Student: Which surface of the target, an archaeal SCP2 domain-containing protein, does this antibody Fv cover?

The target sequence is: MADEILFPSQTWVEEYCKRLSESPDYNKAGKGWKDPIMFTISDPEALSEKPEFNSFTLYLQDGKCEKCEMIKTENGSAPFVLTATYANWKKIIDGKINPTQAMLTGQLKVKGNMALILRYASAAIAMVKVAQSIPTKYIA

The starting design is: VH: QVQLVQSGAEVKKPGSSVKVSCKASGYTFSSYEMHWVRQAPGQGLEWIGYILAGFGFIEYNQNFKDKATITADESTNTAYMELSSLRSEDTAFYFCARLLFGDDYWGQGTTVTVSS VL: DIQLTQSPSSLSASVGDRVTMSCKSSQSLYYKNFGMDLLAWYQQKPGKAPKLLIYWNDKLQSGVPSRFSGSGSGTDFTLTISSLQPEDIATYYCHQYGKYVTFGGGTKLEIK

In silico complex, binder last:
């Protein structure tokens, strides 16, 4: 408990946003990016019987995370939405799936300008590395 | 400026091994796939595999799974490809390449010659 | 395993001609999640590394002359040079992105 933070949770997302802004690799790879990205769990029943939140949005600007918010289970909207099952998010964060390969297979679904997403693929890798730095607890 | 600089030409005997290096500069090495491609004399391009150094994730062409070993050293921004049990048909140019959907960079190539 | 078959294996044409060459894939290269065909075309001149011309089937790489274009979908793809120039002498490879990467056998282009 004291050493690990539940994914997803308000605390986890706040830590993620903070560490993204502190990451030199993400600061560089994310430069020029200006749109919010929403991250959605497609199987919210994996979180709980009636989860209050199934998504979070990061407000990214030029390689910094300016703010973040948890999104209620109703479908929110953002210019870019990344969607996966809870299990697939865990695999991505654990580095067991290359994010580009996850997009190819549909394990990670993408809404938004795909050409822009792919141009920033290195930012996606940097973002996963930042997520890995967070001591994380997952729902069993 | 993105640059990929490969190690020099190698002449090897059948049955030996060779390790080719590819030093990257001008970008965040660990955040991009580094691919290896060979081209036998007068032949086409053949993909060997890639490494995503930040995760240690490696993928091989099945035809090279028992022939090639791909590694990387993040501290020196260097990718490596080792070929084992060399045969004459392993004589080729070997390229490293950063392949990313319209953002490609290639090394200069390394000649590996296998002869008795 | 995706196989790419290019045809013809060699091609001879005159400066100013419209040139086409074909790449056929053993499986569809259309990825629904991407909304595009993940096929690329490379130009390789003797003694040089390959140079990317076209990515995602029909997107022209920066710095590549507009006389080059890609077309097709699914399993059948075409590279077109609208008006052949002397500097276009090269071998052309199609290339697919996926879990594995595959190159076609190449089309060698010569000037008559």
């Amino acid at each position: 408990m004291a050493d690990e933070i539940l994914f997803p949770s308000q605390t986890w997302v706040e830590e993620y946003c903070k560490r993204l802004s502190e990451s030199p690799d993400y600061n560089k790879a994310g430069k020029g990016w200006k749109d919010p990205i929403m991250f959605t769990i497609s199987d919210p029943e994996a979180l709980s019987e009636k989860p209050e939140f199934n998504s979070f949005t990061l407000y990214l600007q030029d390689g910094k995370c300016e703010k973040c918010e948890m999104i209620k289970t109703e479908n929110g909207s953002a210019p870019f939405v990344l969607t996966a099952t809870y299990a697939n998010w865990k695999k991505i964060i654990d580095g067991k799936i290359n994010p580009t390969q996850a997009m190819l297979t549909g394990q990670l679904k993408v809404k938004g300008n795909m050409a822009l997403i792919l141009r920033y693929a290195s930012a996606a890798i940097a973002m996963v590395k930042v997520a890995q730095s967070i001591p994380t607890k997952y729902i069993a | 400026q993105v640059q990929l600089v490969q190690s020099g030409a190698e002449v090897k005997k059948p049955g030996s091994s060779v390790k080719v290096s590819c030093k990257a500069s001008g970008y965040t090495f660990s955040s991009y796939e580094m691919h290896w491609v060979r081209q036998a004399p007068g032949q086409g391009l053949e993909w060997i595999g890639y490494i995503l150094a930040g995760f240690g994730f490696i993928e091989y062409n099945q035809n090279f799974k028992d022939k090639a070993t791909i590694t990387a050293d993040e501290s020196t921004n260097t990718a490596y490809m080792e070929l084992s049990s060399l045969r004459s048909e392993d004589t080729a140019f070997y390229f490293c390449a950063r392949l990313l959907f319209g953002d490609d960079y290639w090394g200069q190539g390394t000649t590996v010659t296998v002869s008795s | 395993d995706i196989q790419l078959t290019q045809s013809p294996s060699s091609l001879s044409a005159s400066v100013g001609d419209r040139v086409t060459m074909s790449c056929k894939s053993s499986q569809s290269l259309y990825y629904k999640n991407f909304g595009m065909d993940l096929l690329a075309w490379y130009q390789q001149k003797p003694g040089k590394a390959p140079k990317l011309l076209i990515y995602w089937n029909d997107k022209l790489q920066s710095g590549v002359p507009s006389r080059f274009s890609g077309s097709g979908s699914g399993t059948d793809f075409t590279l077109t040079i609208s008006s052949l120039q002397p500097e276009d002498i090269a071998t052309y490879y199609c290339h697919q992105y996926g879990k594995y990467v595959t190159f076609g056998g190449g089309t060698k282009l010569e000037i008559k």

Tutor: It covers a mostly helical patch of mixed hydrophobic and polar residues, with adjoining loops and a strand. The structures are computed rather than measured, as is every gain, loss or lack of effect. Numbering runs sequentially along each chain. Binder residues are marked heavy or light, and all others are the target's. Each step alters the template, our best design so far.

Student: Light Tyr31 in CDR-L1 rests against Leu104. What does light Tyr31→Val do?

Tutor: Affinity is expected to stay about level, so the template stands. Valine still meets Leu104, suggesting that this contact does not need a ring.

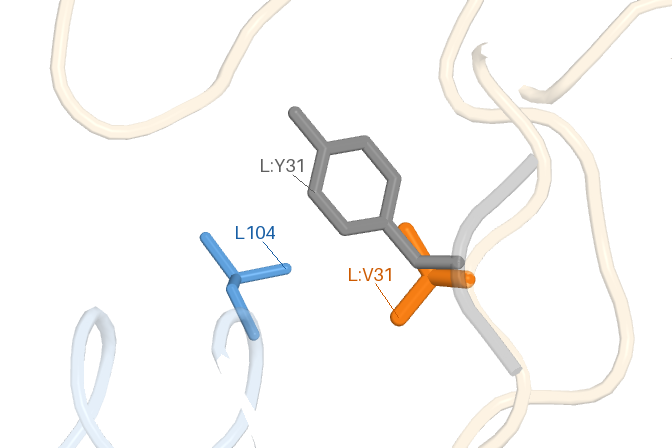
Light Tyr31→Val beside Leu104, with the old side chain gray, the new one orange and target residues blue. Throughout, dashed lines are the polar contacts of just the one model drawn; the text counts only contacts that most of the models share.

Student: What about heavy Thr28→Asn + Phe55→Ala + Leu100→Trp? The threonine touches Asp25, the CDR-H2 phenylalanine covers Gly95, Pro99, Ile125 and Val128, and the CDR-H3 leucine has no lasting contact.

Tutor: This step is expected to reduce affinity sharply. Tryptophan reaches Thr100, Ala121 and the Leu118 backbone, but asparagine loses Asp25 and alanine only grazes Gly95. Uncovering the hydrophobic patch is a plausible cause, though no change is isolated.

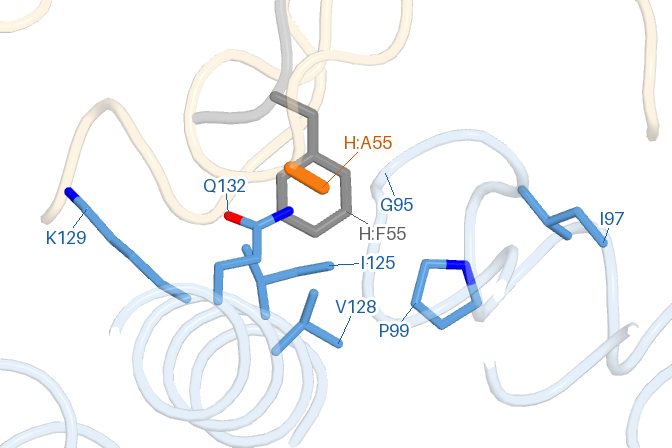
Heavy Phe55→Ala near Gly95, Pro99, Ile125 and Val128.

Student: Heavy Phe101 in CDR-H3 lies against Thr100 and Leu118, while light Asn33 in CDR-L1 hydrogen-bonds to the backbone of Met103, Leu108 and Val110. How does heavy Phe101→Tyr + light Asn33→Asp fare?

Tutor: Expected affinity is greatly reduced. Tyrosine holds no stable contact, and aspartate merely brushes Met114. Aspartate lacks the amide's hydrogen-bond donor, and tyrosine's hydroxyl may suit its partly greasy site poorly, so either could be responsible.

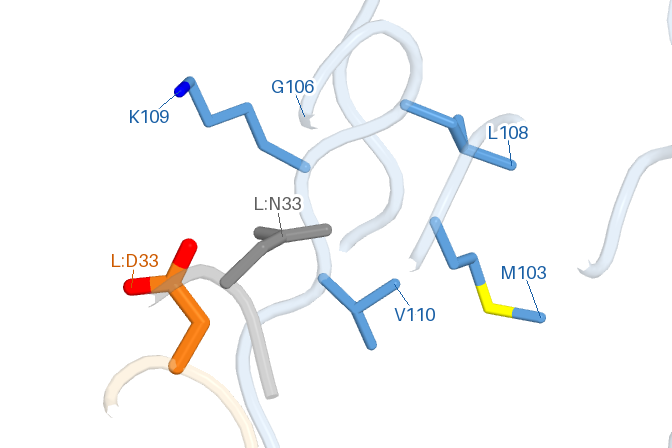
Light Asn33→Asp beside Met103, Leu108 and Val110.

Student: And heavy Ile58→Thr, at a CDR-H2 position with no persistent target contact?

Tutor: It is expected to enhance affinity, and it enters the template. Threonine also stays off the target, but the heavy Gly54 backbone gains a hydrogen bond to Lys129, while heavy Phe55 loses Pro99. The loop may settle differently, but direct contacts do not explain the gain.

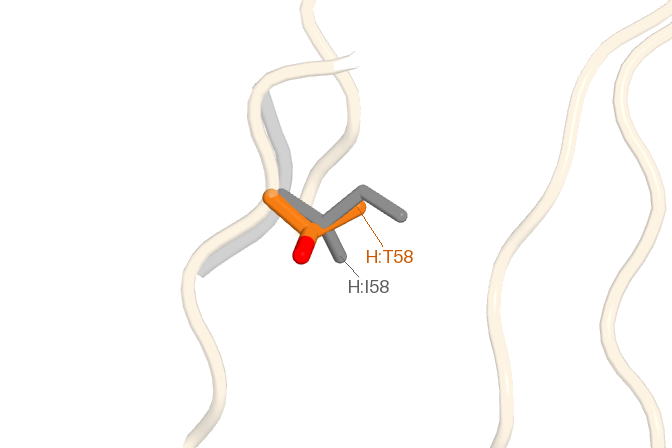
Heavy Ile58→Thr, with no target residue near enough to draw.

Student: What follows from light Asn33→Tyr + Met36→Lys + Tyr97→Met? The asparagine has its backbone bonds, the methionine touches Met114, and the CDR-L3 tyrosine contacts Thr100 and Leu104 and hydrogen-bonds to Gln101.

Tutor: A large reduction in affinity is expected. The new tyrosine lies on Thr105 and Gly106 without those backbone bonds, and the other two positions disengage. Losing several light-chain contacts at once probably accounts for it.

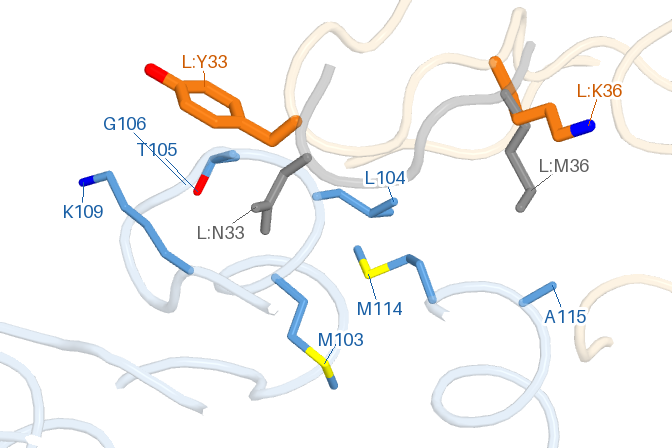
Light Asn33→Tyr + Met36→Lys near Thr105, Gly106 and Met114.

Student: Heavy Leu52 in CDR-H2 touches Asn98 and Ile125. What about heavy Leu52→Phe + light Asn33→Gln, which also lengthens the backbone-binding amide?

Tutor: The pair is expected to reduce affinity. Both new residues keep the old partners, and glutamine adds packing, yet heavy Tyr50 loses its hydrogen bond to Asn98 and light Gly98 its backbone bond to Gln101. The extra bulk may nudge the binder out of register.

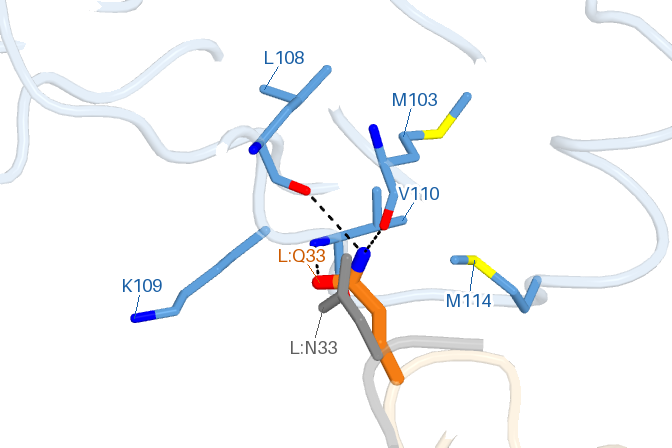
Light Asn33→Gln with Met103, Leu108, Lys109, Val110 and Met114.

Student: Suppose we take heavy Leu52→Tyr + light Phe34→Trp. The leucine meets Asn98 and Ile125, and the CDR-L1 phenylalanine sits among Met103, Leu104, Met114 and Leu118.

Tutor: That is expected to reduce affinity substantially. Both positions retain their partners, and tryptophan adds Thr100 and a bond to the Met103 backbone. The contacts do not explain the loss, although crowding by larger rings is possible.

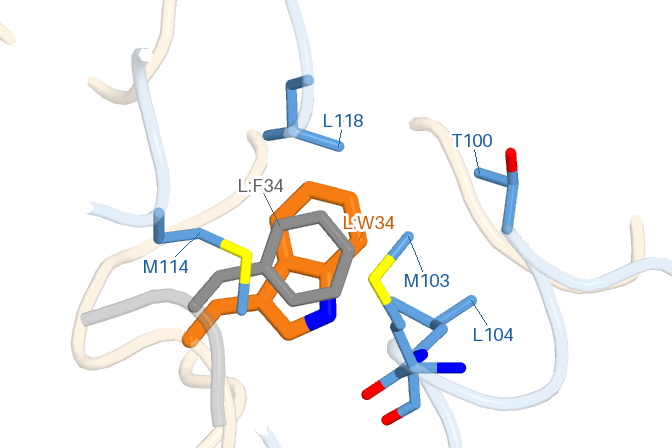
Light Phe34→Trp among Thr100, Met103, Leu104, Met114 and Leu118.

Student: Heavy Ser31 in CDR-H1 touches Ser122 and Ile125, and the heavy Gly54 backbone bonds to Lys129. What comes of heavy Ser31→Asp + Gly54→Ala?

Tutor: Enhanced affinity is expected, and both changes join the template. Aspartate keeps the packing and hydrogen-bonds to Ser122, while alanine only skims Ile125 and Lys129. Heavy Tyr32 and heavy Phe57 gain contacts, though heavy Leu52 and light Tyr97 each give up a partner. The Ser122 bond may help, but neither change can be credited alone.

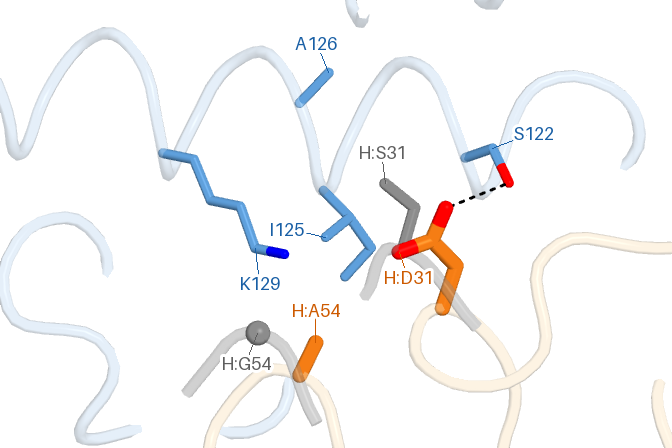
Heavy Ser31→Asp + Gly54→Ala near Ser122, Ile125 and Lys129.

Student: How about heavy Phe55→Tyr + light Asn33→Val + light Tyr97→Trp? The phenylalanine covers Gly95, Ile125 and Val128, the asparagine holds the target backbone, and the tyrosine touches Thr100 and Leu104.

Tutor: Expected affinity is strongly reduced, and the binder docks differently. Heavy Tyr55 now lies by Trp33, Lys34, Asp35 and Leu116, light Val33 by Ala121 and Ile125, and light Trp97 on Arg119. Disturbing several anchors together presumably undermines the original arrangement.

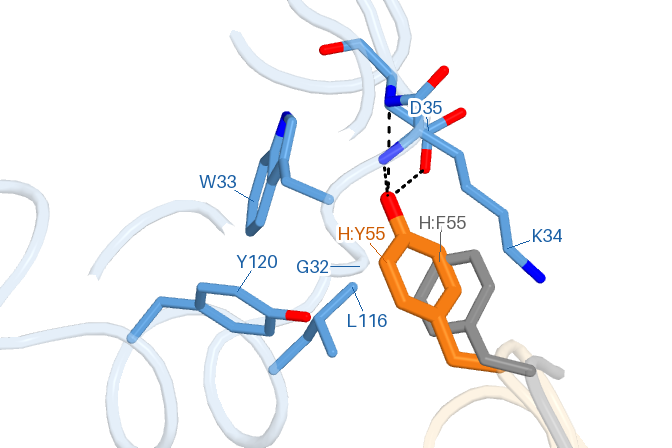
Heavy Phe55→Tyr near Trp33, Lys34, Asp35 and Leu116, with the old binder overlaid on the new pose.

Student: Light Tyr31 still rests on Leu104. What does light Tyr31→Met do?

Tutor: It is expected to reduce affinity. Methionine keeps Leu104 and light Tyr97 regains its Gln101 bond, but heavy Phe57 loses Gly95 and Ile97. Since valine is tolerated, methionine's flexibility may be the cost, rather than the missing ring.

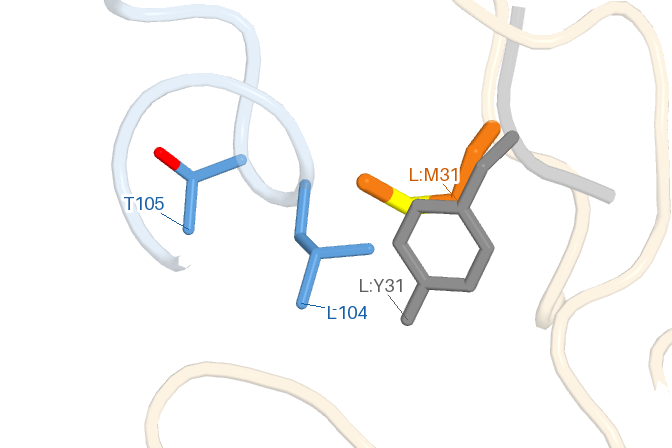
Light Tyr31→Met beside Leu104 and Thr105.

Student: And heavy Asp31→Trp + heavy Phe57→Ser + light Asn33→Ile? The aspartate bonds to Ser122, the CDR-H2 phenylalanine spans Gly95 to Asn98, and the asparagine grips the target backbone.

Tutor: Together they are expected to reduce affinity markedly. Tryptophan spreads onto Asp25, Ala29 and Ala126 but drops the Ser122 bond, and serine loses the target loop. Isoleucine touches Met103, Lys109 and Val110 without hydrogen bonding. The added hydrophobic contact apparently cannot repay these losses.

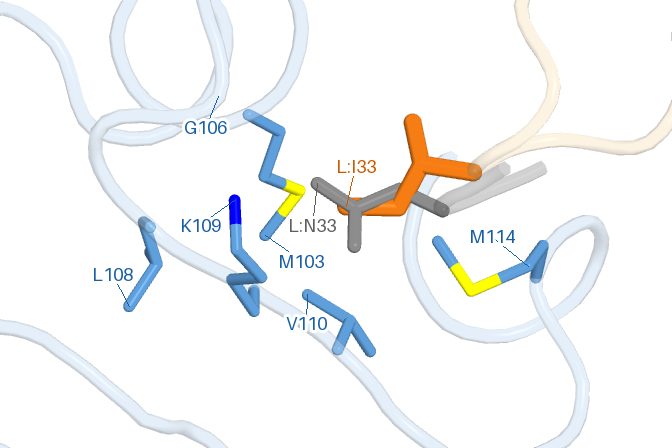
Light Asn33→Ile near Met103, Leu108, Lys109 and Val110.

Student: Heavy Leu52 now just grazes Asn98. In CDR-L3, light Tyr97 contacts Thr100 and Leu104, and light Gly98 brushes Gln101 and Leu104. What about heavy Leu52→Ile + light Tyr97→Asp + light Gly98→His?

Tutor: Expected affinity is essentially unchanged, so the template stays. Isoleucine meets Asn98 and Ile125, and the histidine backbone bonds to Gln101. However, the new aspartate makes little contact and heavy Asp31 loses its Ser122 bond, so gains and losses may cancel.

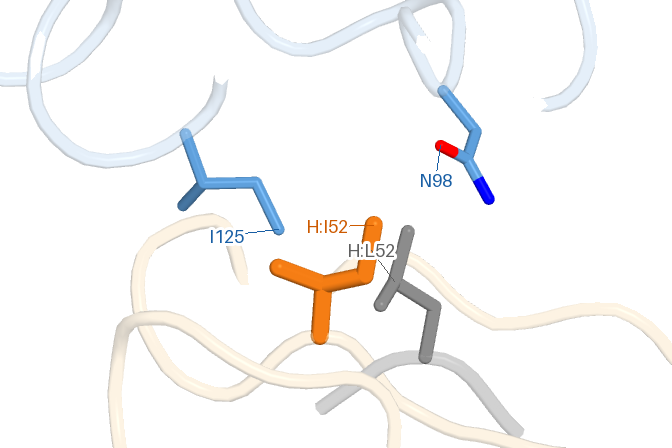
Heavy Leu52→Ile with Asn98 and Ile125.

Student: What happens with heavy Phe57→Ile + heavy Leu100→Phe + light Tyr31→Val? The phenylalanine lies along Gly95 to Asn98, the leucine hardly reaches Leu118 and Ala121, and the tyrosine touches Leu104.

Tutor: This step is expected to enhance affinity, and all three changes are carried forward. Heavy Phe100 settles against Leu118 and Ala121, isoleucine keeps Ile97 and Asn98, and valine keeps Leu104. Better filling beside the helix is a plausible reason. Valine alone is neutral in the starting design, which hints at the heavy changes without separating them.

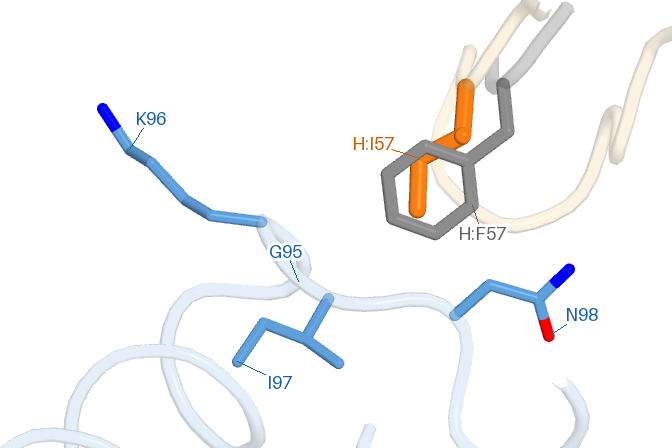
Heavy Phe57→Ile beside Gly95, Lys96, Ile97 and Asn98.

Student: Heavy Tyr50 in CDR-H2 bonds to Asn98, heavy Phe101 covers Thr100, Leu104 and Leu118, and light Tyr97 meets Thr100 and Leu104. How does heavy Tyr50→Ser + heavy Phe101→Ser + light Tyr97→Phe fare?

Tutor: A steep reduction in affinity is expected. Heavy Ser50 loses Asn98, heavy Ser101 scarcely reaches Leu118, and light Phe97 keeps only Leu104. The serines are probably too short to replace the rings, although the light change may contribute.

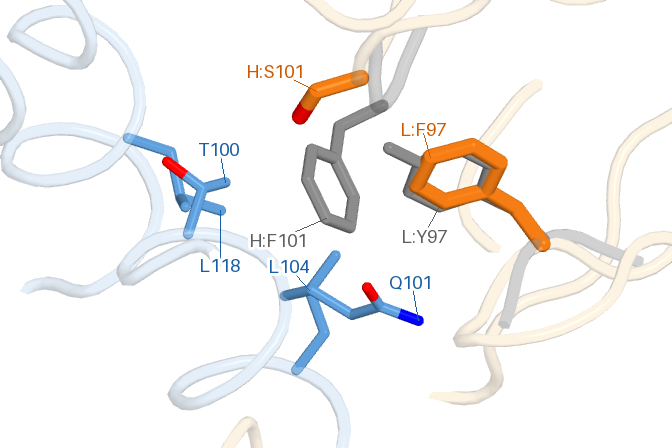
Heavy Phe101→Ser + light Tyr97→Phe near Thr100, Gln101, Leu104 and Leu118.

Student: Which design comes out best?

Tutor: The one carrying heavy Ser31→Asp + Gly54→Ala + Phe57→Ile + Ile58→Thr + Leu100→Phe, with light Tyr31→Val. This set is expected to enhance affinity greatly over the start, and the interface is predicted with confidence.

Its sequence is: VH: QVQLVQSGAEVKKPGSSVKVSCKASGYTFSDYEMHWVRQAPGQGLEWIGYILAAFGITEYNQNFKDKATITADESTNTAYMELSSLRSEDTAFYFCARLFFGDDYWGQGTTVTVSS VL: DIQLTQSPSSLSASVGDRVTMSCKSSQSLYVKNFGMDLLAWYQQKPGKAPKLLIYWNDKLQSGVPSRFSGSGSGTDFTLTISSLQPEDIATYYCHQYGKYVTFGGGTKLEIK

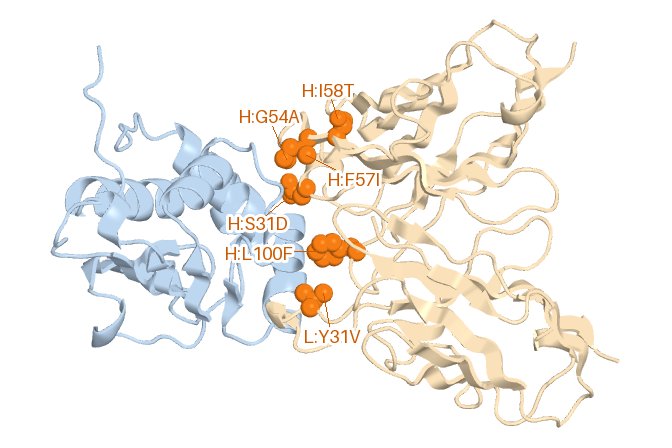
The final complex, with the target pale blue, the binder pale orange and side chains differing from the start as orange spheres.

Student: So what does this target want from a binder?

Tutor: The predictions favor aromatic rings on its hydrophobic surface: heavy Phe55 over Pro99, Ile125 and Val128, and heavy Phe100, heavy Phe101 and light Phe34 around Leu118, with light Tyr97 on Thr100 and Leu104. Smaller branched side chains suffice at heavy 57 and light 31.

They also favor well-placed polar groups: light Asn33 against the target backbone, heavy Asp31 at Ser122, and heavy Glu33 and heavy Tyr50 at Asn98. Heavy Thr58 appears to help indirectly.

Every step replacing light Asn33 lowers predicted affinity, so that residue is best kept. The predictions also discourage swapping heavy Phe55 or heavy Phe101 for small residues or tyrosine, and putting rings at heavy 52, though all these warnings rest on combined changes. Methionine at light 31 is disfavored on its own.